# Nanobody design against alkylmercury lyase

The target is alkylmercury lyase from Dermacoccaceae, possibly a single domain of it.

Target sequence: MKCVLAVVPGCPHVGLAEKRFRSALEHAVAAAVDVEVIVIGDDAAAAERGFVGSPTFFIDGRDLFPAPGAVSAVACRMYRLADGRAAGVPDELELLDAVRAATTR

Starting nanobody, numbered sequentially along the chain: EVQLVESGGGLVQAGGSLRLSCVASGITVSTAALAWYRQPPGNERDWVATIYKGQTYYADSVKGRFTVSRDNAKNTLYLQMNSLEPEDTATYYCWDMLNEIWGQGTLVTVSS

Co-folded model of the target and the binder:
């Protein structure tokens, strides 16, 4: 299982995103899982990865929060929280749910 | 404890050059994800440059003028700033992306 956190070079959310991803994986998976942080530096690299904005969470190359029709780009990404607010990182429960969906089925 | 201490700021005339230093402790600069940010007076912090896994990235506004480098023996990150413009006036911060640690900042003033 390959867990990747993809970010743009100036992403202010890397530490928070990495901590939440790692926490979600620990709760969802019995084994230790490493998180690789990669930097997406140009639009060509974004297109190759299907990276639609920073941060993006991949498990086995699949975006945990699919955004059909979104354009791959070196850009910020907005996530909709449960209370309807927009944020730069999914909340802990949304990320855990996405990780569980990706790792159990 | 991770600490980042910036130095090298000062007053410089437009067209001039300045090199900033960020001395790190509690982390190893050669493996860290480190960045420079700047905060112009009365504005938000803006990303300037990042170095990670041997790759460097620059904001469009500084490409070709600024260069990031590391001295692993001194555990120090540098920002070489050339062809300085008045709009480069800001407090410059070193930032550890993964630990979310900021330095105290060093002021750069570029006079016209």
């Amino acid at each position: 299982m390959k867990c990747v956190l993809a970010v743009v070079p100036g992403c202010p959310h890397v530490g928070l995103a990495e901590k939440r991803f790692r926490s979600a994986l620990e709760h969802a998976v019995a084994a230790a899982v490493d998180v690789e942080v990669i930097v997406i530096g140009d639009d060509a690299a974004a297109a190759e990865r299907g990276f639609v904005g920073s941060p993006t969470f991949f498990i086995d190359g699949r975006d945990l929060f699919p955004a059909p029709g979104a354009v791959s780009a070196v850009a910020c990404r907005m996530y909709r929280l449960a209370d309807g607010r927009a944020a730069g990182v999914p909340d802990e429960l949304e990320l855990l749910d996405a990780v569980r969906a990706a790792t159990t089925r | 404890e991770v600490q980042l201490v910036e130095s090298g700021g000062g007053l410089v005339q437009a067209g001039g050059s300045l090199r900033l230093s960020c001395v790190a402790s509690g982390i190893t600069v050669s493996t860290a994800a480190l960045a420079w940010y700047r905060q112009p007076p009365g504005n938000e912090r803006d990303w300037v440059a990042t170095i990670y896994k041997g790759q460097t990235y620059y904001a469009d506004s500084v490409k070709g003028r600024f260069t990031v480098s590391r001295d692993n023996a001194k555990n120090t990150l540098y920002l070489q700033m050339n062809s300085l413009e008045p709009e480069d006036t800001a407090t410059y911060y070193c930032w550890d992306m993964l630990n979310e640690i900021w330095g105290q900042g060093t002021l750069v003033t570029v006079s016209s």

All structures and binding changes here are computational predictions, with no measurement to confirm them.

## CDR2 and the target's strands

Problem: How does the starting nanobody respond to Tyr52→Arg and Tyr57→Asp in CDR2, together with Leu98→Phe in CDR3?

Solution: Predicted affinity decreases sharply, so the starting design stays. Tyr52 hydrogen-bonds to the backbone of target Val37 and packs against target Val37 and Val39, while Tyr57 covers target Pro9, Val39 and Gly41. Leu98 only grazes the target. The variant cannot be placed reliably, so its contacts are unknown. Charges probably suit this nonpolar patch poorly, though no edit can be singled out.

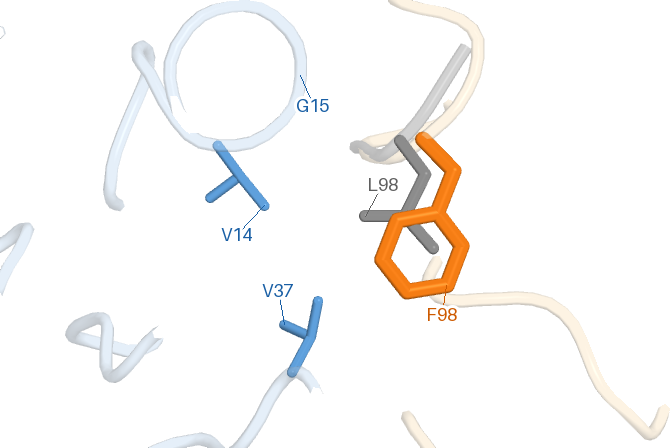
Leu98→Phe is overlaid on the earlier pose, with the old side chain gray, the new one orange and target Val14, Gly15 and Val37 blue. Here and below, any dashes link polar atoms that lie close in one sampled model; a bond that most other predictions lack is treated as absent in the text.

Problem: What does Tyr52→Ala do on its own?

Solution: The predicted effect is negative, and the design is set aside. Its binding pose is uncertain, but alanine's methyl group is unlikely to replace a ring that spans target Val37 and Val39. Tyrosine seems to matter here, whether through its packing, its hydrogen bond or both.

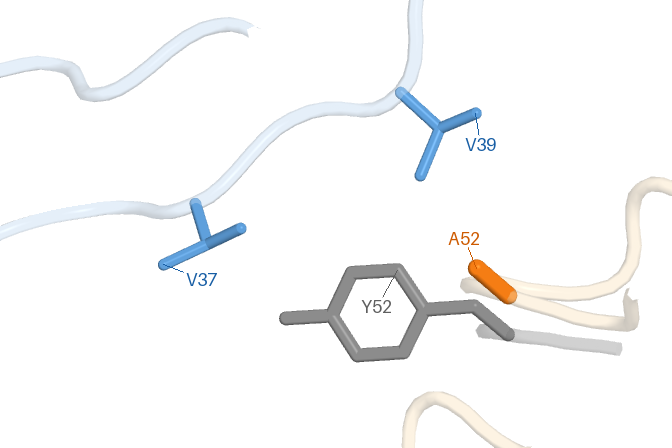
Tyr52→Ala is shown with target Val37 and Val39.

Problem: How does Tyr57→Arg compare with the starting design?

Solution: Predicted affinity decreases greatly, and no dependable pose emerges. Target Pro9, Val39 and Gly41 offer a surface that suits a flat ring, with no charged side chain among them. A flexible, positively charged arginine probably covers it less well. Tyr57 stays.

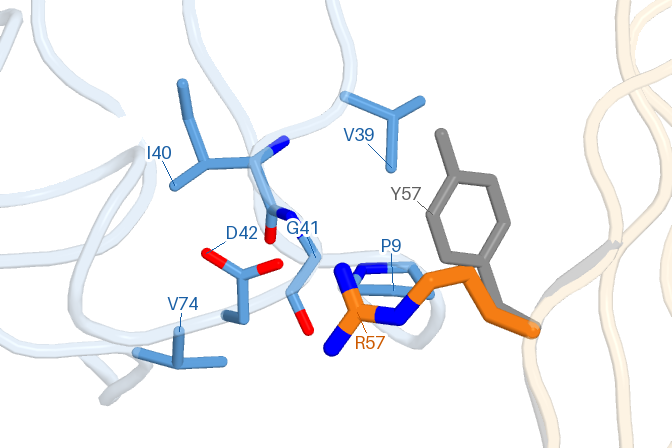
Tyr57→Arg is overlaid on the earlier pose near target Pro9, Val39, Gly41 and Asp42.

Problem: What follows from Tyr52→Asp combined with two CDR3 edits, Leu98→Tyr and Glu100→Tyr?

Solution: The predicted effect is strongly negative, and none of the edits is kept. Aspartate removes the ring from the target's strand valines. The design also gives up Glu100, which lies against target Gly15 and hydrogen-bonds to the backbone of target Leu16. Either loss could matter, and without a trustworthy pose the fit of the new tyrosines is unknown.

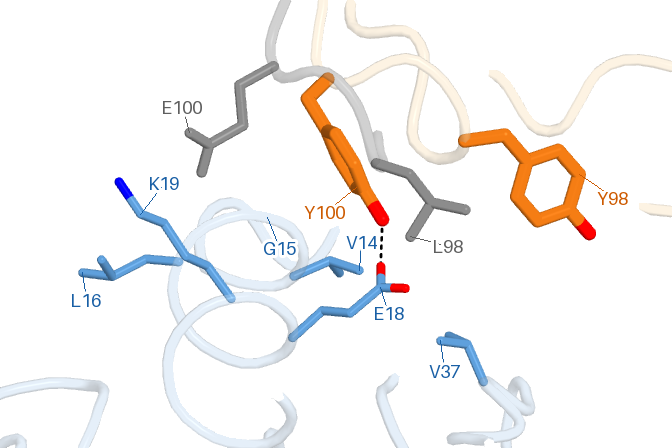
Glu100→Tyr and Leu98→Tyr appear with target Val14, Gly15, Leu16, Glu18 and Val37.

Problem: What is the effect of Tyr57→Pro alone?

Solution: Predicted affinity decreases steeply, leaving the starting design in place. The new contacts are uncertain. Proline is nonpolar, but its small ring folds back onto its own backbone, so it probably cannot reach across target Pro9, Val39 and Gly41. It may also distort CDR2.

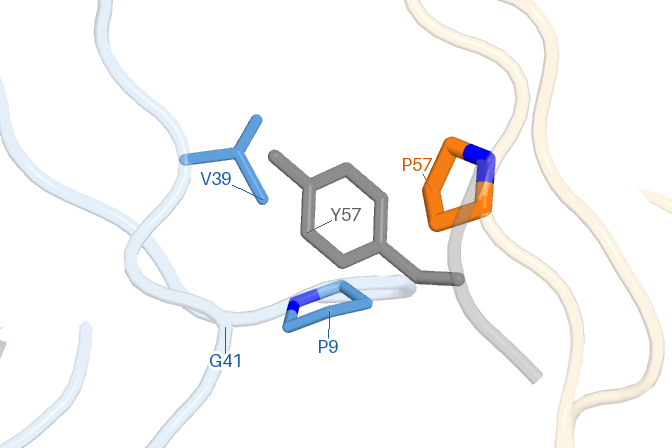
Tyr57→Pro is drawn beside target Pro9, Val39 and Gly41.

Problem: How do Thr31→Gly in CDR1 and Lys53→Arg and Tyr57→Phe in CDR2 fare together?

Solution: The predicted effect is strongly negative, with no reliable pose, and the design is dropped. The contacts offer little explanation: Thr31 has no consistent partner, Lys53 only brushes target Glu36 and Val37, and phenylalanine preserves the ring at 57. Glycine might loosen CDR1, but this design does not isolate it.

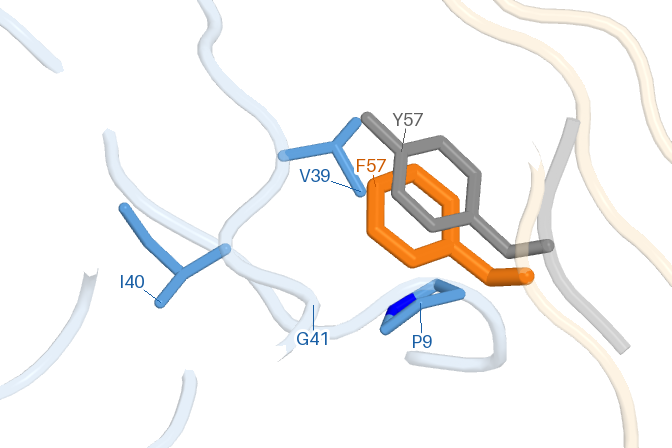
Tyr57→Phe is shown with target Pro9, Val39, Ile40 and Gly41.

## CDR3, CDR2 and the target's loop and helix

Problem: What happens when Tyr57→Phe is combined with Trp95→Arg and Leu98→Phe in CDR3?

Solution: Predicted affinity increases, and this becomes the best design so far, with all three edits carried forward. Phe57 keeps tyrosine's packing on target Pro9, Val39 and Gly41, so the hydroxyl appears dispensable. Where Leu98 only skimmed target Val14, Gly15 and Val37, Phe98 settles against both valines. Arg95 makes only light contact with target Cys11 and Pro12, where tryptophan packed. Nearby, binder Met97 gains packing on target Gly10, and binder Glu100 adds a hydrogen bond to the backbone of target Gly15.

Fuller nonpolar contact at 98 is a plausible contributor, but the gain belongs to the combination. Both phenylalanine edits also occur in earlier designs that lose ground, so their context matters.

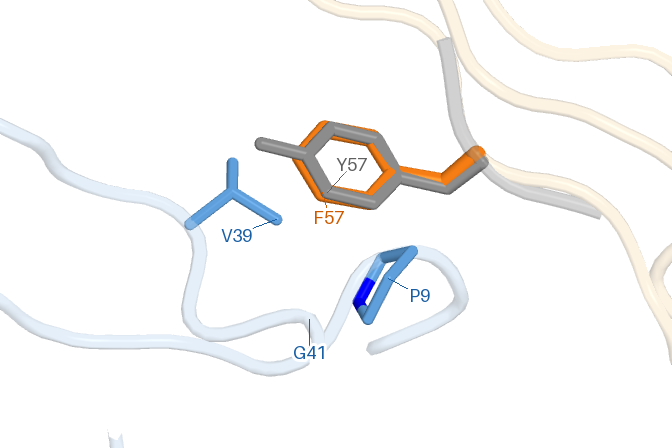
Tyr57→Phe is drawn against target Pro9, Val39 and Gly41.

Problem: How do Phe57→Trp, Phe98→Glu and Glu100→Asp change the best design so far?

Solution: Predicted affinity decreases sharply, so the edits are discarded. With the pose unresolved, several explanations remain open. Glutamate at 98 puts a charge where a ring meets target Val14 and Val37. The shorter aspartate may fall short of the backbone of target Gly15 and Leu16, and tryptophan may be too bulky at 57.

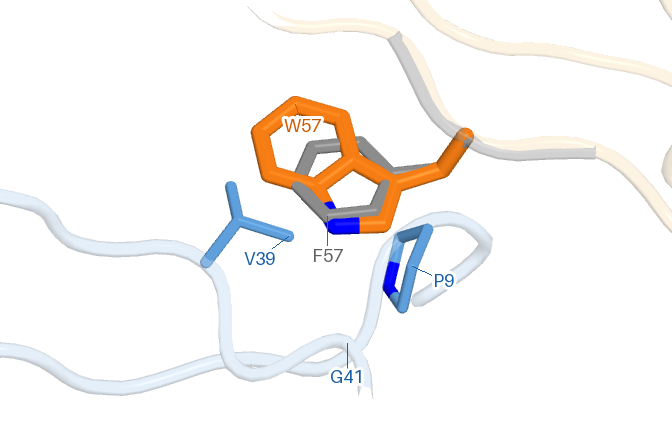
Phe57→Trp is overlaid on the earlier pose beside target Pro9, Val39 and Gly41.

Problem: What comes of three CDR2 edits, Thr50→Ile, Tyr52→Glu and Phe57→Met?

Solution: The predicted effect is strongly negative, and the best design so far stands. Thr50 packs on target Pro9 and hydrogen-bonds to its backbone, a bond that isoleucine's side chain cannot make. Both rings over target Val39 also disappear. No convincing pose is found, and any of these losses could contribute.

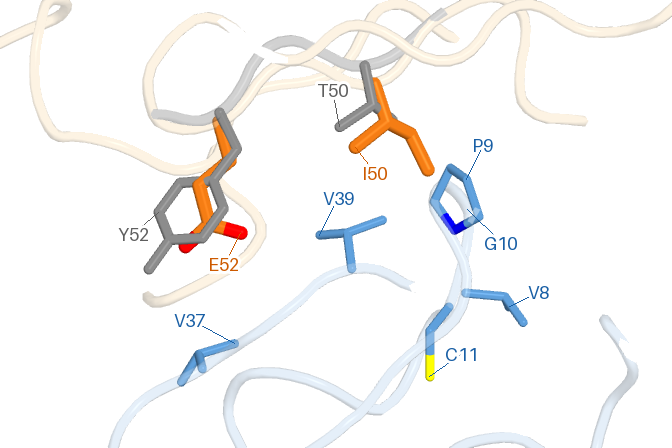
Tyr52→Glu and Thr50→Ile are overlaid on the earlier pose near target Pro9, Gly10, Val37 and Val39.

Problem: What does the single edit Glu100→Leu do?

Solution: Predicted affinity decreases greatly, and Glu100 is retained. It hydrogen-bonds to the backbone of target Gly15 and Leu16, near the start of a helix, where exposed backbone NH groups often favor a carboxylate. The variant's pose is uncertain, but leucine's side chain cannot accept hydrogen bonds, which likely explains the loss.

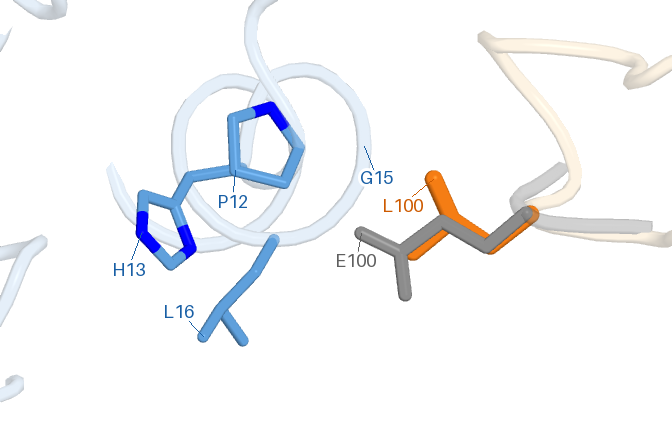
Glu100→Leu is overlaid on the earlier pose with target Pro12, His13, Gly15 and Leu16.

Problem: How does a design with Lys53→Trp, Met97→Val and Glu100→Ser fare?

Solution: The predicted effect is strongly negative; the design lacks a dependable pose and is not kept. Met97 packs on target Gly10 and shares a backbone-to-backbone hydrogen bond with target Gly15. Shorter, branched valine might disturb both, while serine lacks glutamate's reach and charge. Tryptophan adds bulk where Lys53 hardly meets the target. Their separate effects are unknown.

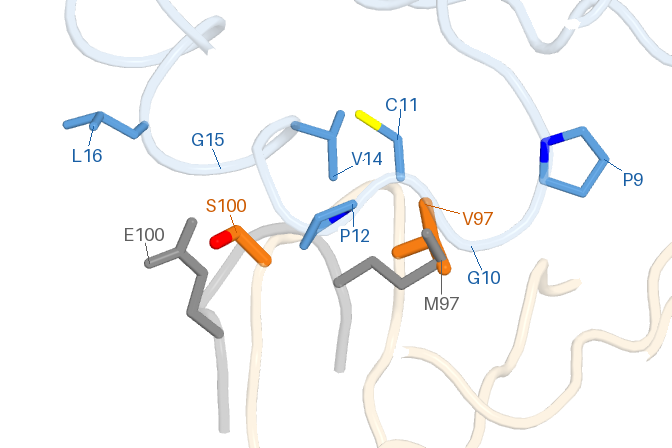
Met97→Val and Glu100→Ser are shown with target Gly10, Val14, Gly15 and Leu16.

Problem: What is the result of Thr50→Ser, Phe57→Leu and Phe98→Leu?

Solution: Predicted affinity decreases steeply, and the edits are dropped. Serine keeps a hydroxyl but loses a methyl group that may pack on target Pro9. The leucines replace rings lying on target Pro9, Val39 and Gly41 at 57, and on target Val14 and Val37 at 98. Reduced packing could add up, although no reliable pose shows this.

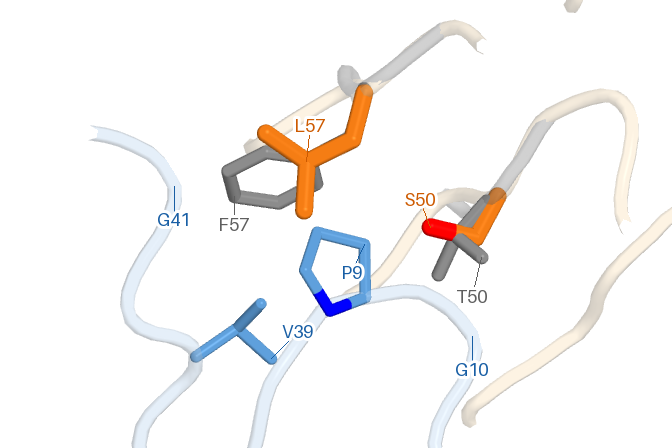
Phe57→Leu and Thr50→Ser are overlaid on the earlier pose near target Pro9, Gly10, Val39 and Gly41.

Problem: What does Arg95→Lys, which keeps the positive charge, do?

Solution: The predicted effect is negative, so Arg95 stays. Arginine grazes target Cys11 and Pro12, whereas lysine grazes only Pro12. Such faint contacts explain little. Arginine's broader tip may fit better or support CDR3, and charge alone appears insufficient.

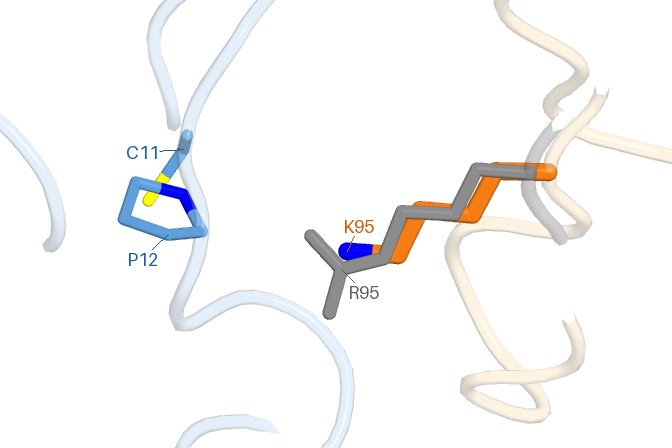
Arg95→Lys appears beside target Cys11 and Pro12.

Problem: How do Tyr52→Asn, Phe57→Ile and Arg95→Tyr work together?

Solution: Predicted affinity decreases sharply, and the best design so far is unchanged. Both CDR2 rings leave the patch formed by target Pro9, Val37, Val39 and Gly41, a likely cost given the single edits at those positions. The complex is too uncertain to show whether Tyr95 restores packing on target Cys11 and Pro12.

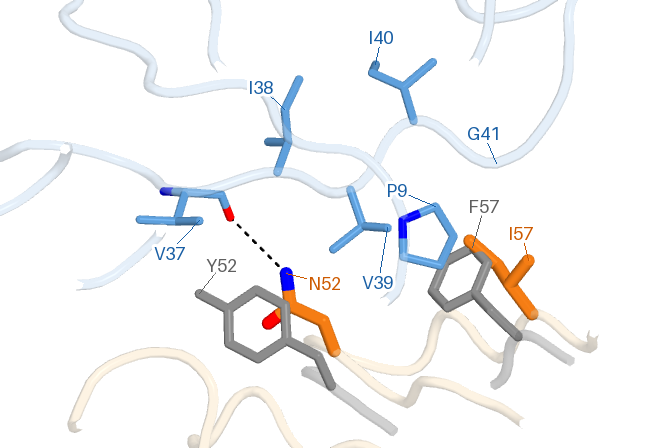
Phe57→Ile and Tyr52→Asn are drawn with target Pro9, Val37, Val39 and Gly41.

## The CDR1 side of the interface

Problem: What is the effect of Ala33→Leu in CDR1?

Solution: Predicted affinity increases, making this the best design so far. Alanine has no consistent target contact, while leucine reaches target Val14. Binder Met97 also regains the packing on that valine that it has in the starting design. Glu100 loses its hydrogen bond to target Gly15 but keeps the one to target Leu16. The added nonpolar contact appears to outweigh that loss.

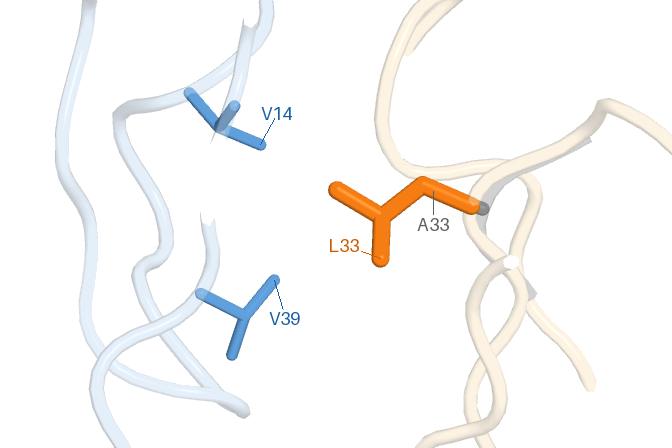
Ala33→Leu is shown with target Val14 and Val39.

Problem: With that edit carried forward, what does Leu33→Pro do?

Solution: The predicted effect is strongly negative, so Leu33 stays. Proline gives up the packing on target Val14 and finds no lasting contact in its place. Like alanine, it seems too short to bridge the gap, and it may also strain the binder's backbone.

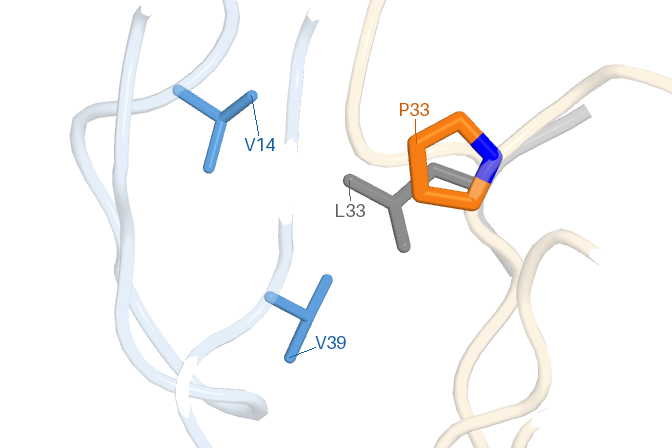
Leu33→Pro is drawn near target Val14 and Val39.

## The whole interface

The best design overall carries Ala33→Leu, Tyr57→Phe, Trp95→Arg and Leu98→Phe. Its predicted affinity increases greatly over the start, and its modelled interface is moderately confident.

Final sequence: EVQLVESGGGLVQAGGSLRLSCVASGITVSTALLAWYRQPPGNERDWVATIYKGQTFYADSVKGRFTVSRDNAKNTLYLQMNSLEPEDTATYYCRDMFNEIWGQGTLVTVSS

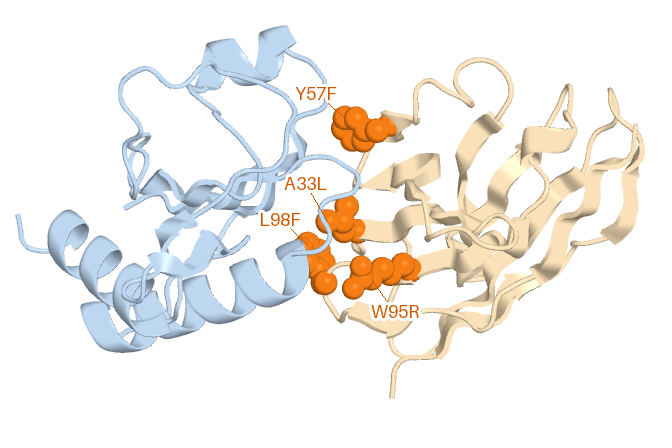
The final complex shows the target in pale blue and the binder in pale orange, with side chains that differ from the start as orange spheres.

The predictions favor nonpolar cover for the target's valines and Pro9. In CDR2, that means Tyr52 packing on target Val39 and hydrogen-bonding to the backbone of target Val37, with phenylalanine or tyrosine at 57 over target Pro9, Val39 and Gly41. Around target Val14, they favor leucine at 33, accompanied by Met97 and Phe98, whose individual contributions are untested. Phe98 also meets target Glu18 and Val37.

Polar contacts go to the target's backbone: binder Glu100 to target Leu16, binder Thr50 to target Pro9, and the framework's Tyr37 to target Gly10. Framework Trp47 packs on the same Pro9–Gly10 loop; neither framework residue is edited in these designs. At 95, arginine is preferred to lysine despite its slight contact.

The predictions argue against shrinking Tyr52, placing arginine or proline at 57, placing proline at 33, or trading the carboxylate at 100 for a nonpolar side chain.